The target is a lipoprotein SmpA/OmlA domain-containing protein from Gammaproteobacteria.

Target sequence: MRLEQRITDLENRVTALERLLEETNAKDRWKDPILWRRIKREMSSDDIQKLLGKPARIEQQIFTSWYYHPSSKLHSYVWFDEGKVLGWEVPD

Starting nanobody, numbered sequentially rather than by an antibody scheme: QVQLQESGGGLVQAGGSLRLSCAASGNTFSINIMGWYRQAPGKEREFVAGISGGSTNYADSVKGRFTISRDNAKNTVYLQMNSLKPEDTAVYYCAADVLEEGRGYWGQGTQVTVSS

This is the structural model for those sequences.
Amino acid sequence: MRLEQRITDLENRVTALERLLEETNAKDRWKDPILWRRIKREMSSDDIQKLLGKPARIEQQIFTSWYYHPSSKLHSYVWFDEGKVLGWEVPD
Amino acid sequence: QVQLQESGGGLVQAGGSLRLSCAASGNTFSINIMGWYRQAPGKEREFVAGISGGSTNYADSVKGRFTISRDNAKNTVYLQMNSLKPEDTAVYYCAADVLEEGRGYWGQGTQVTVSS
């Protein structure tokens, strides 16, 4: 394998690892209970995504609920009406 | 499936109080959020109050006068309405979101009329 091809391969692998680290850090923000204390009613869903990261699941019913815990639905969620926060349940 | 059955509506004088109840039956363990909406004649349905595990929220127009509460043993949500005003006259609807069904449920509505 030519040296130029090995450099490109390493650069692609570094870029992929940097994206994975950023995604992992974003996935972990919801686990910090201090961040949940910064939630206020009427915050937008964009504000919540910046604060807690991307939810694991979104349910759109009468309310829209963002669930962060991979299995539990009894905690670690934020619920909205018309894109504005109405309530939340902090992590255990 | 979940069924919601509302009660407690009626006619009351301004300044009075009413307590609405919404009894849930069926797969109630899957209900995570319940709330109350209201609709006055000629107006859009509006949020009144909502409750989840430990979180409550109220529309600004009712904050301090209305209290939502939940009795998990009875699978019932209450709306205690104090200091009622003619502007509170509406049909009040119970609402519940059921996990993993992709839809929520509405009650049939109960009329609240506040006379001046």
């Amino acid at each position: 394998m030519r040296l130029e091809q090995r450099i490109t391969d390493l650069e692609n692998r570094v870029t992929a690892l940097e994206r994975l680290l950023e995604e992992t850090n974003a996935k972990d923000r919801w686990k910090d209970p201090i961040l949940w204390r910064r939630i206020k009613r009427e915050m937008s869903s964009d504000d919540i995504q910046k604060l807690l990261g991307k939810p694991a699941r979104i349910e759109q019913q009468i309310f829209t609920s963002w669930y962060y815990h991979p299995s539990s639905k009894l905690h670690s969620y934020v619920w909205f009406d018309e894109g504005k926060v109405l309530g939340w349940e902090v992590p255990d | 499936q979940v069924q919601l059955q509302e009660s407690g509506g009626g006619l009351v004088q301004a300044g009075g109080s009413l307590r609405l109840s919404c009894a849930a039956s069926g797969n109630t363990f899957s209900i995570n959020i319940m709330g109350w909406y209201r609709q006055a004649p000629g107006k859009e349905r509006e949020f009144v109050a909502g409750i989840s595990g430990g979180s409550t929220n109220y529309a600004d127009s009712v904050k301090g006068r209305f209290t939502i509460s939940r009795d998990n043993a009875k699978n019932t949500v209450y709306l205690q309405m104090n200091s009622l005003k003619p502007e509170d006259t509406a049909v009040y609807y119970c609402a519940a979101d059921v996990l993993e069904e992709g839809r929520g449920y509405w009650g049939q509505g109960t009329q609240v009329t506040v006379s001046s």

Every structure and every change in binding described here was computed, and none was measured.

The first trial, I33->T + G54->A + N57->Q, gave a predicted loss. In the binder's CDR1, threonine still touched target F63 and W79, but offered those rings less nonpolar surface. In CDR2, A54 kept its backbone hydrogen bond to target E89, while Q57 exchanged a hydrogen bond to target R41 for one to the L86 backbone. Binder S52 also lost its bonds to target W79 and E89, so the cost could not be assigned to one edit.

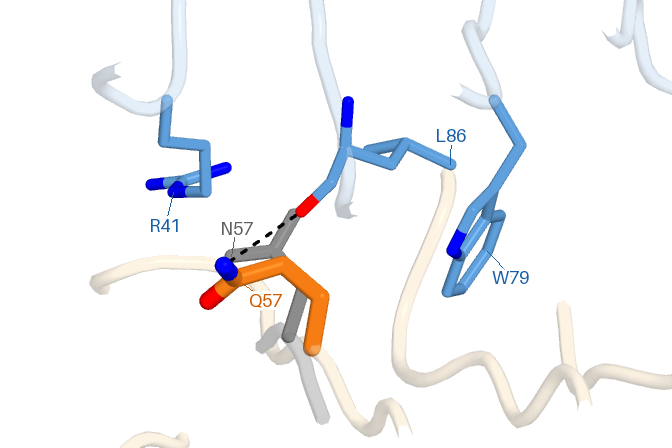
N57->Q is shown with target R41, W79 and L86, with the old side chain gray, the new one orange and the target residues blue. Each close-up shows one of several predicted models, with close polar atoms joined by dashes; the discussion ignores those that don't recur across predictions.

Trial 2, S52->D + A96->S + L99->I, was disfavored by the calculation. Aspartate in CDR2 lost contact with target Y77 and put a negative charge beside E89, to which serine had hydrogen bonded. In CDR3, position 96 still only grazed target I62, and I99 kept target K73 but lost Y67. Charge repulsion was a plausible cause, though it was not isolated.

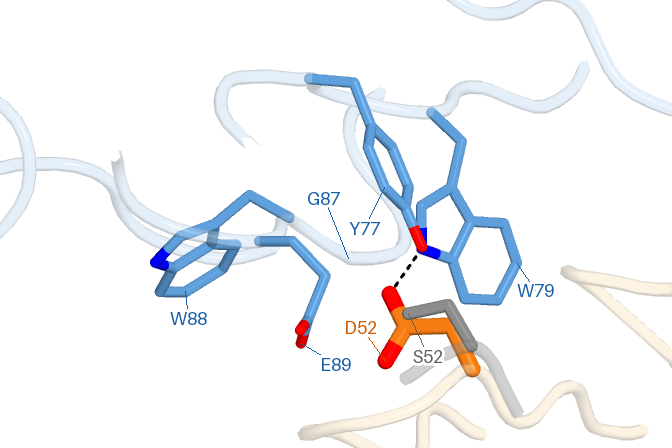
S52->D is shown among target Y77, W79 and E89.

In trial 3, I33->R was predicted to be tolerated, without gain, and the starting design remained the baseline. Arginine lay against target F63 and W79, reached Y77 and hydrogen bonded to S65 and Y67. These additions may have been offset in CDR2, where binder S52 and G54 lost their bonds to target E89.

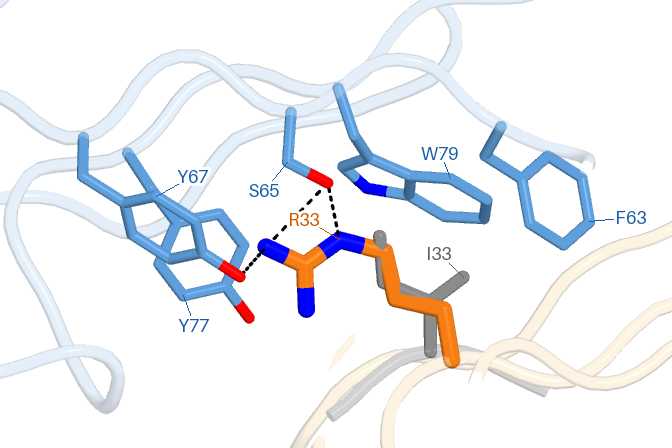
I33->R is shown with target F63, S65, Y67, Y77 and W79.

L99->S, in trial 4, produced a predicted gain and became the baseline. Leucine had rested against target Y67 and K73; serine kept K73 and hydrogen bonded to target E59. Binder N32 now engaged target Y77 and the K73 backbone, although binder Y37 and N57 lost bonds to target D81 and R41, respectively. The smaller CDR3 side chain may have let CDR1 settle closer.

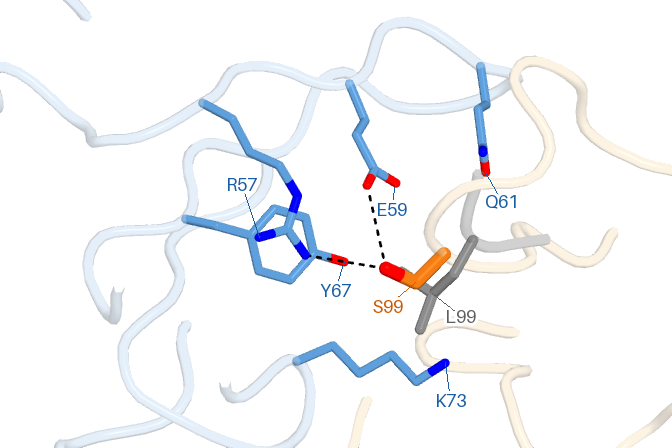
L99->S is shown beside target E59, Y67 and K73.

The calculation favored trial 5, G53->Y + N57->S, and both CDR2 edits were carried forward. Y53 kept glycine's backbone bond to target E89, and S57, like the baseline asparagine, touched target L86 and bonded to its backbone. Framework Y37 recovered its bond to target D81, while binder S55 lost its backbone bond to target E89. These contacts did not clearly explain the gain.

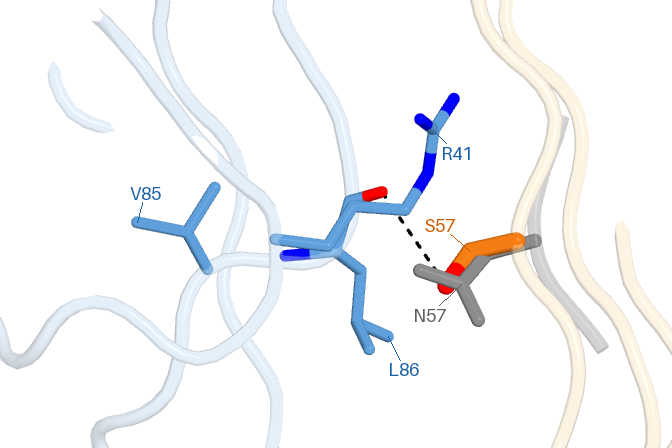
N57->S is shown with target R41, V85 and L86.

Trial 6, D97->N, left predicted binding essentially unchanged and was not kept. This CDR3 residue sat against the target's Q61 to F63 loop. Asparagine lost some packing with I62 but preserved the hydrogen bonds to the I62 and F63 backbone, suggesting that size and bonding geometry mattered more than charge.

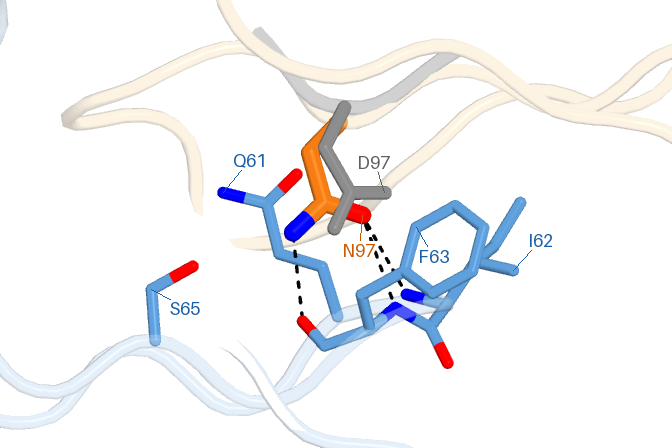
D97->N is shown against target Q61, I62 and F63.

S30->M + I33->Q + S55->A, the seventh trial, was predicted to be damaging. Methionine gave up serine's hydrogen bond to target K73 and found no lasting partner. Q33 bonded to target S65 but no longer touched Y77. A55 lost target G87 and the bond to the W88 backbone, gaining a backbone bond to target E89 instead. Binder N32 also lost contacts, and any of the edits could have contributed.

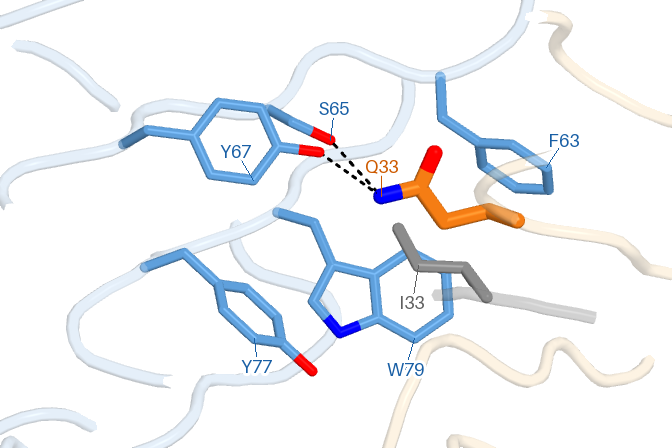
I33->Q is shown with target F63, S65, Y77 and W79.

Trial 8, S30->N + S99->V + E100->D, brought neither a predicted gain nor a loss, so the baseline stood. N30 lost the bond to target K73, while V99 added contact with target Y67. D100 formed a salt bridge to target K73 but also sat near the negative charge of target E59. Helpful and harmful changes may have cancelled.

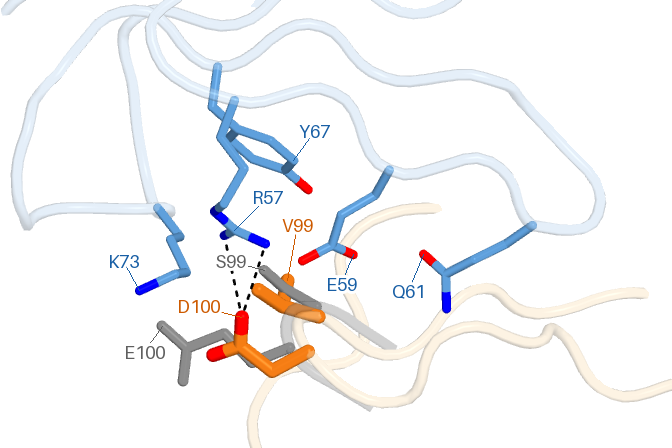
S99->V + E100->D is shown near target E59, Y67 and K73.

In trial 9, N32->I + G54->R + V98->T was predicted to be advantageous and became the baseline. Isoleucine replaced asparagine's hydrogen bonds with packing against target Y67, K73 and Y77, whose rings and lysine methylenes can suit a nonpolar side chain. R54 and T98 simply retained backbone bonds to target E89 and Q61, respectively. Position 32 changed its contacts most, but binder Y53 and S55 also gained contact with target E89, and the credit belonged to the set.

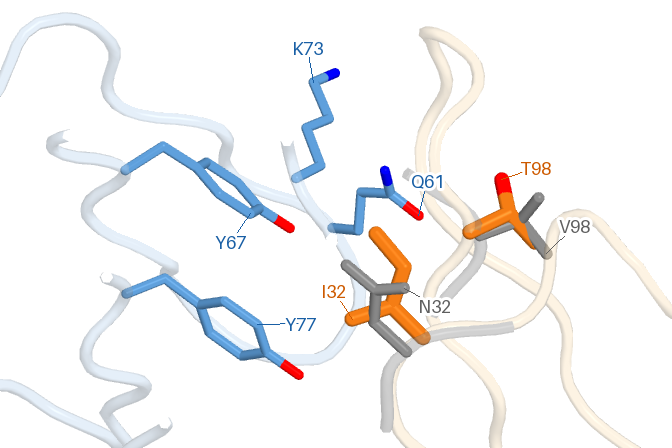
N32->I + V98->T is shown with target Q61, Y67, K73 and Y77.

Y53->K, in trial 10, was neutral in the calculation and was not retained. Lysine lost tyrosine's packing against target E89 and formed no salt bridge with it, but the backbone hydrogen bond survived. This position seemed to work mainly through its main chain.

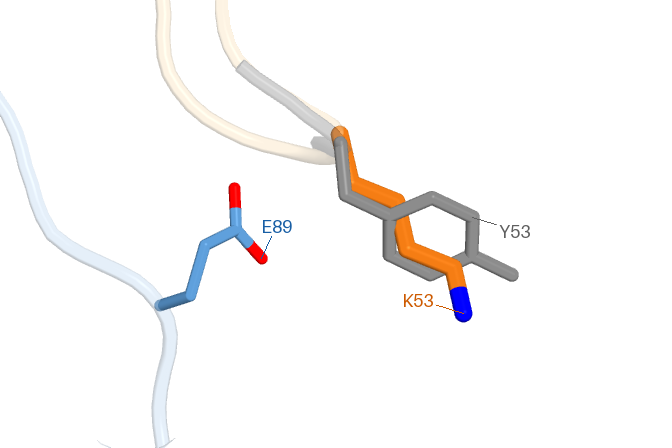
Y53->K is shown beside target E89.

Trial 11, T56->I + E100->A, was predicted to be tolerated, leaving the baseline in place. Position 56, which had only brushed target L86, gained a backbone bond to target R41, while binder I32 lost target K73 and Y77. Alanine kept the backbone bond that E100 had made to target Q61, so the carboxylate appeared dispensable in this setting.

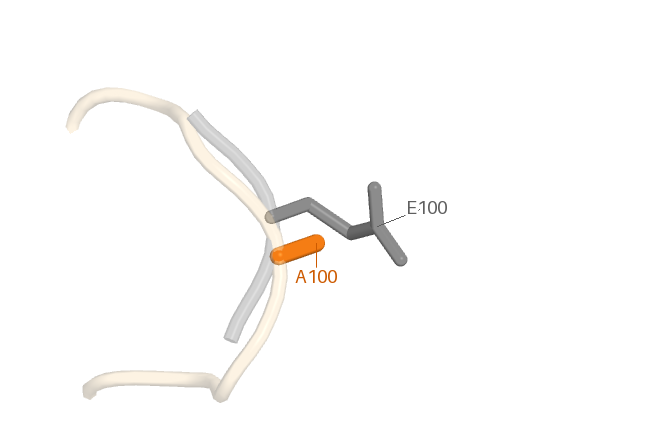
E100->A is shown with no target residue near enough to draw.

For trial 12, S52->R, the calculation showed no clear change, and serine stayed. Arginine remained against target Y77 and W79 but hydrogen bonded to S65 and Y67 in place of W79 and E89. Binder I32 and I33 both lost contact with target Y77, so the longer side chain seemed to exchange interactions without adding much.

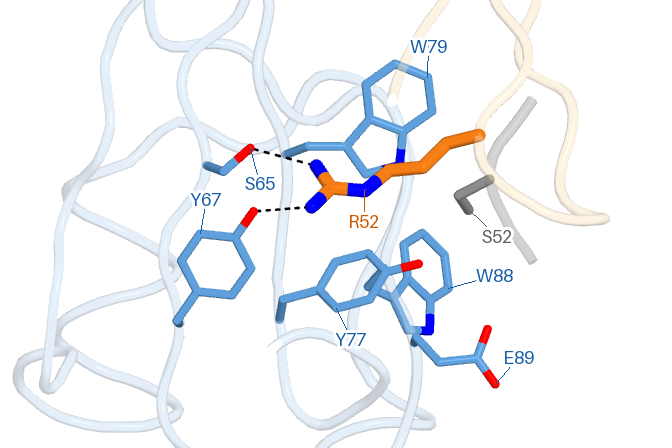
S52->R is shown among target S65, Y67, Y77, W79 and E89.

Trial 13, I33->V, resulted in a predicted loss. Valine still met target F63 and W79 but, being one carbon smaller, no longer reached Y77. Coverage of this aromatic patch probably mattered: the tolerated arginine had touched Y77, whereas threonine and glutamine, both in disfavored combinations, had not.

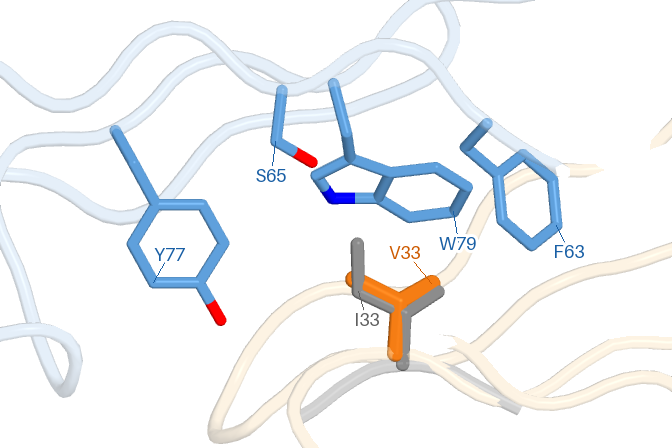
I33->V is shown against target F63, Y77 and W79.

D97->Y, in trial 14, was predicted to be severely damaging. The nanobody could not be placed reliably on the target, so there were no new contacts to interpret. A bulky ring presumably could not fit where aspartate had bonded to the backbone of target I62 and F63.

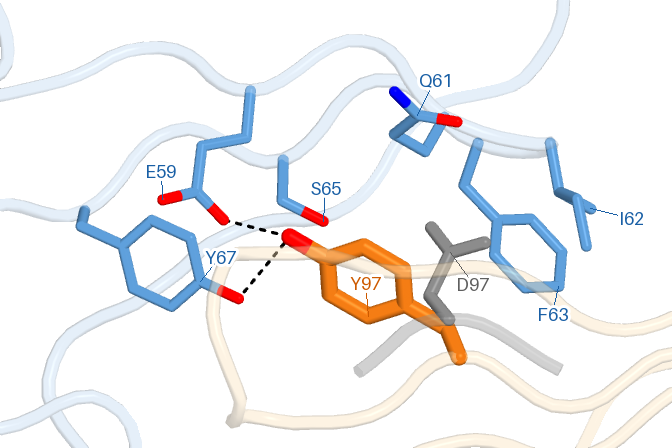
D97->Y is shown with target Q61, I62, F63 and Y67.

Trial 15, Y53->S + S55->N + D97->E, gave a large predicted loss. S53 and N55 added hydrogen bonds to target E89, but binder S52 lost its hold on target W79. Glutamate, one methylene longer than aspartate, reached target S65 and Y67 and gave up both packing and backbone bonding with I62. An overlong residue at 97 would fit the earlier results, although the CDR2 edits could have shared the blame.

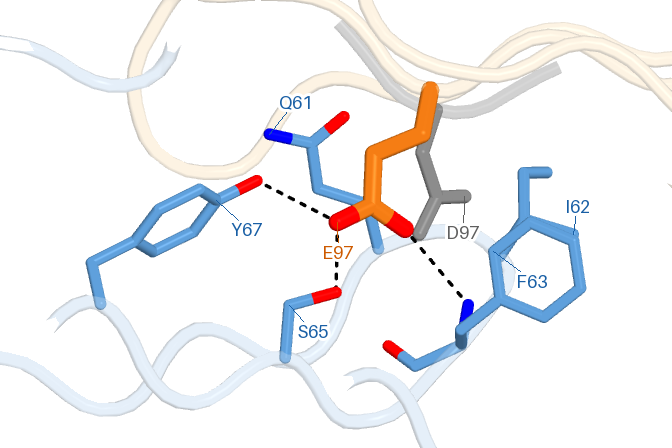
D97->E is shown with target Q61, I62, F63, S65 and Y67.

In trial 16, S52->D + S55->N was strongly disfavored by the calculation. N55 bonded to target E89 and the W88 backbone. D52 bonded to target Y77 and W79 but again placed its charge near E89. Binder Y53 lost its backbone bond to that glutamate, and binder I32 and I33 lost target Y77. Repulsion was again a likely contributor, though N55 had also appeared only in disfavored combinations.

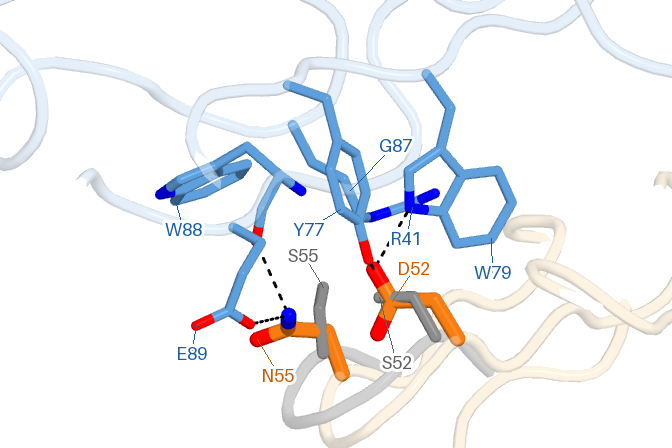
S52->D + S55->N is shown with target Y77, W79, W88 and E89.

The best design was therefore the baseline set in trial 9, carrying N32->I + G53->Y + G54->R + N57->S + V98->T + L99->S. It showed a large predicted gain over the start, with a confidently modelled interface.

Final sequence: QVQLQESGGGLVQAGGSLRLSCAASGNTFSIIIMGWYRQAPGKEREFVAGISYRSTSYADSVKGRFTISRDNAKNTVYLQMNSLKPEDTAVYYCAADTSEEGRGYWGQGTQVTVSS

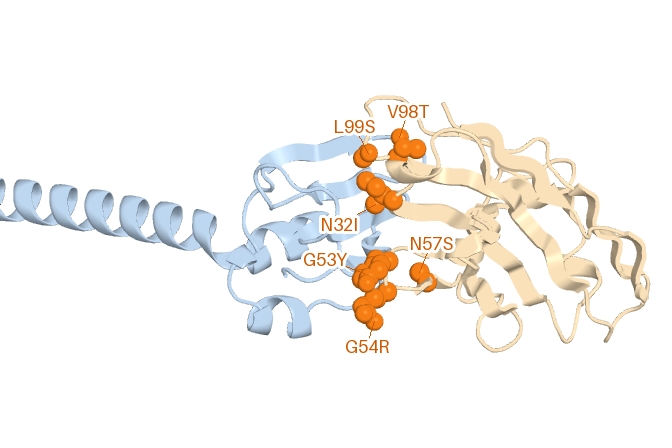
The final complex is shown with the target pale blue, the binder pale orange and the side chains that differ from the start as orange spheres.

Overall, the predictions favored a binder that held the target's Q61 to F63 loop and covered the aromatic strand surface beside it. The loop called for a short hydrogen-bonding side chain at binder 97, aspartate or asparagine, with the unedited binder residues Y37, F47, A95 and W106 gathered around target I62 and F63. The aromatic surface suited isoleucine at binder 33, large enough to span target F63, Y77 and W79, and isoleucine at 32 was part of a favored set. Serine was preferred to leucine at binder 99.

In CDR2, the favored arrangement had serine at 52 bonding to target W79 and E89, the backbone of 53 to 55 holding E89, and serine at 57 against target L86. Binder 53 and 100 accepted quite different side chains. The predictions argued against enlarging 97, shortening 33 or, less directly, placing an acid at 52, and extra hydrogen bonds elsewhere did not make up for those changes.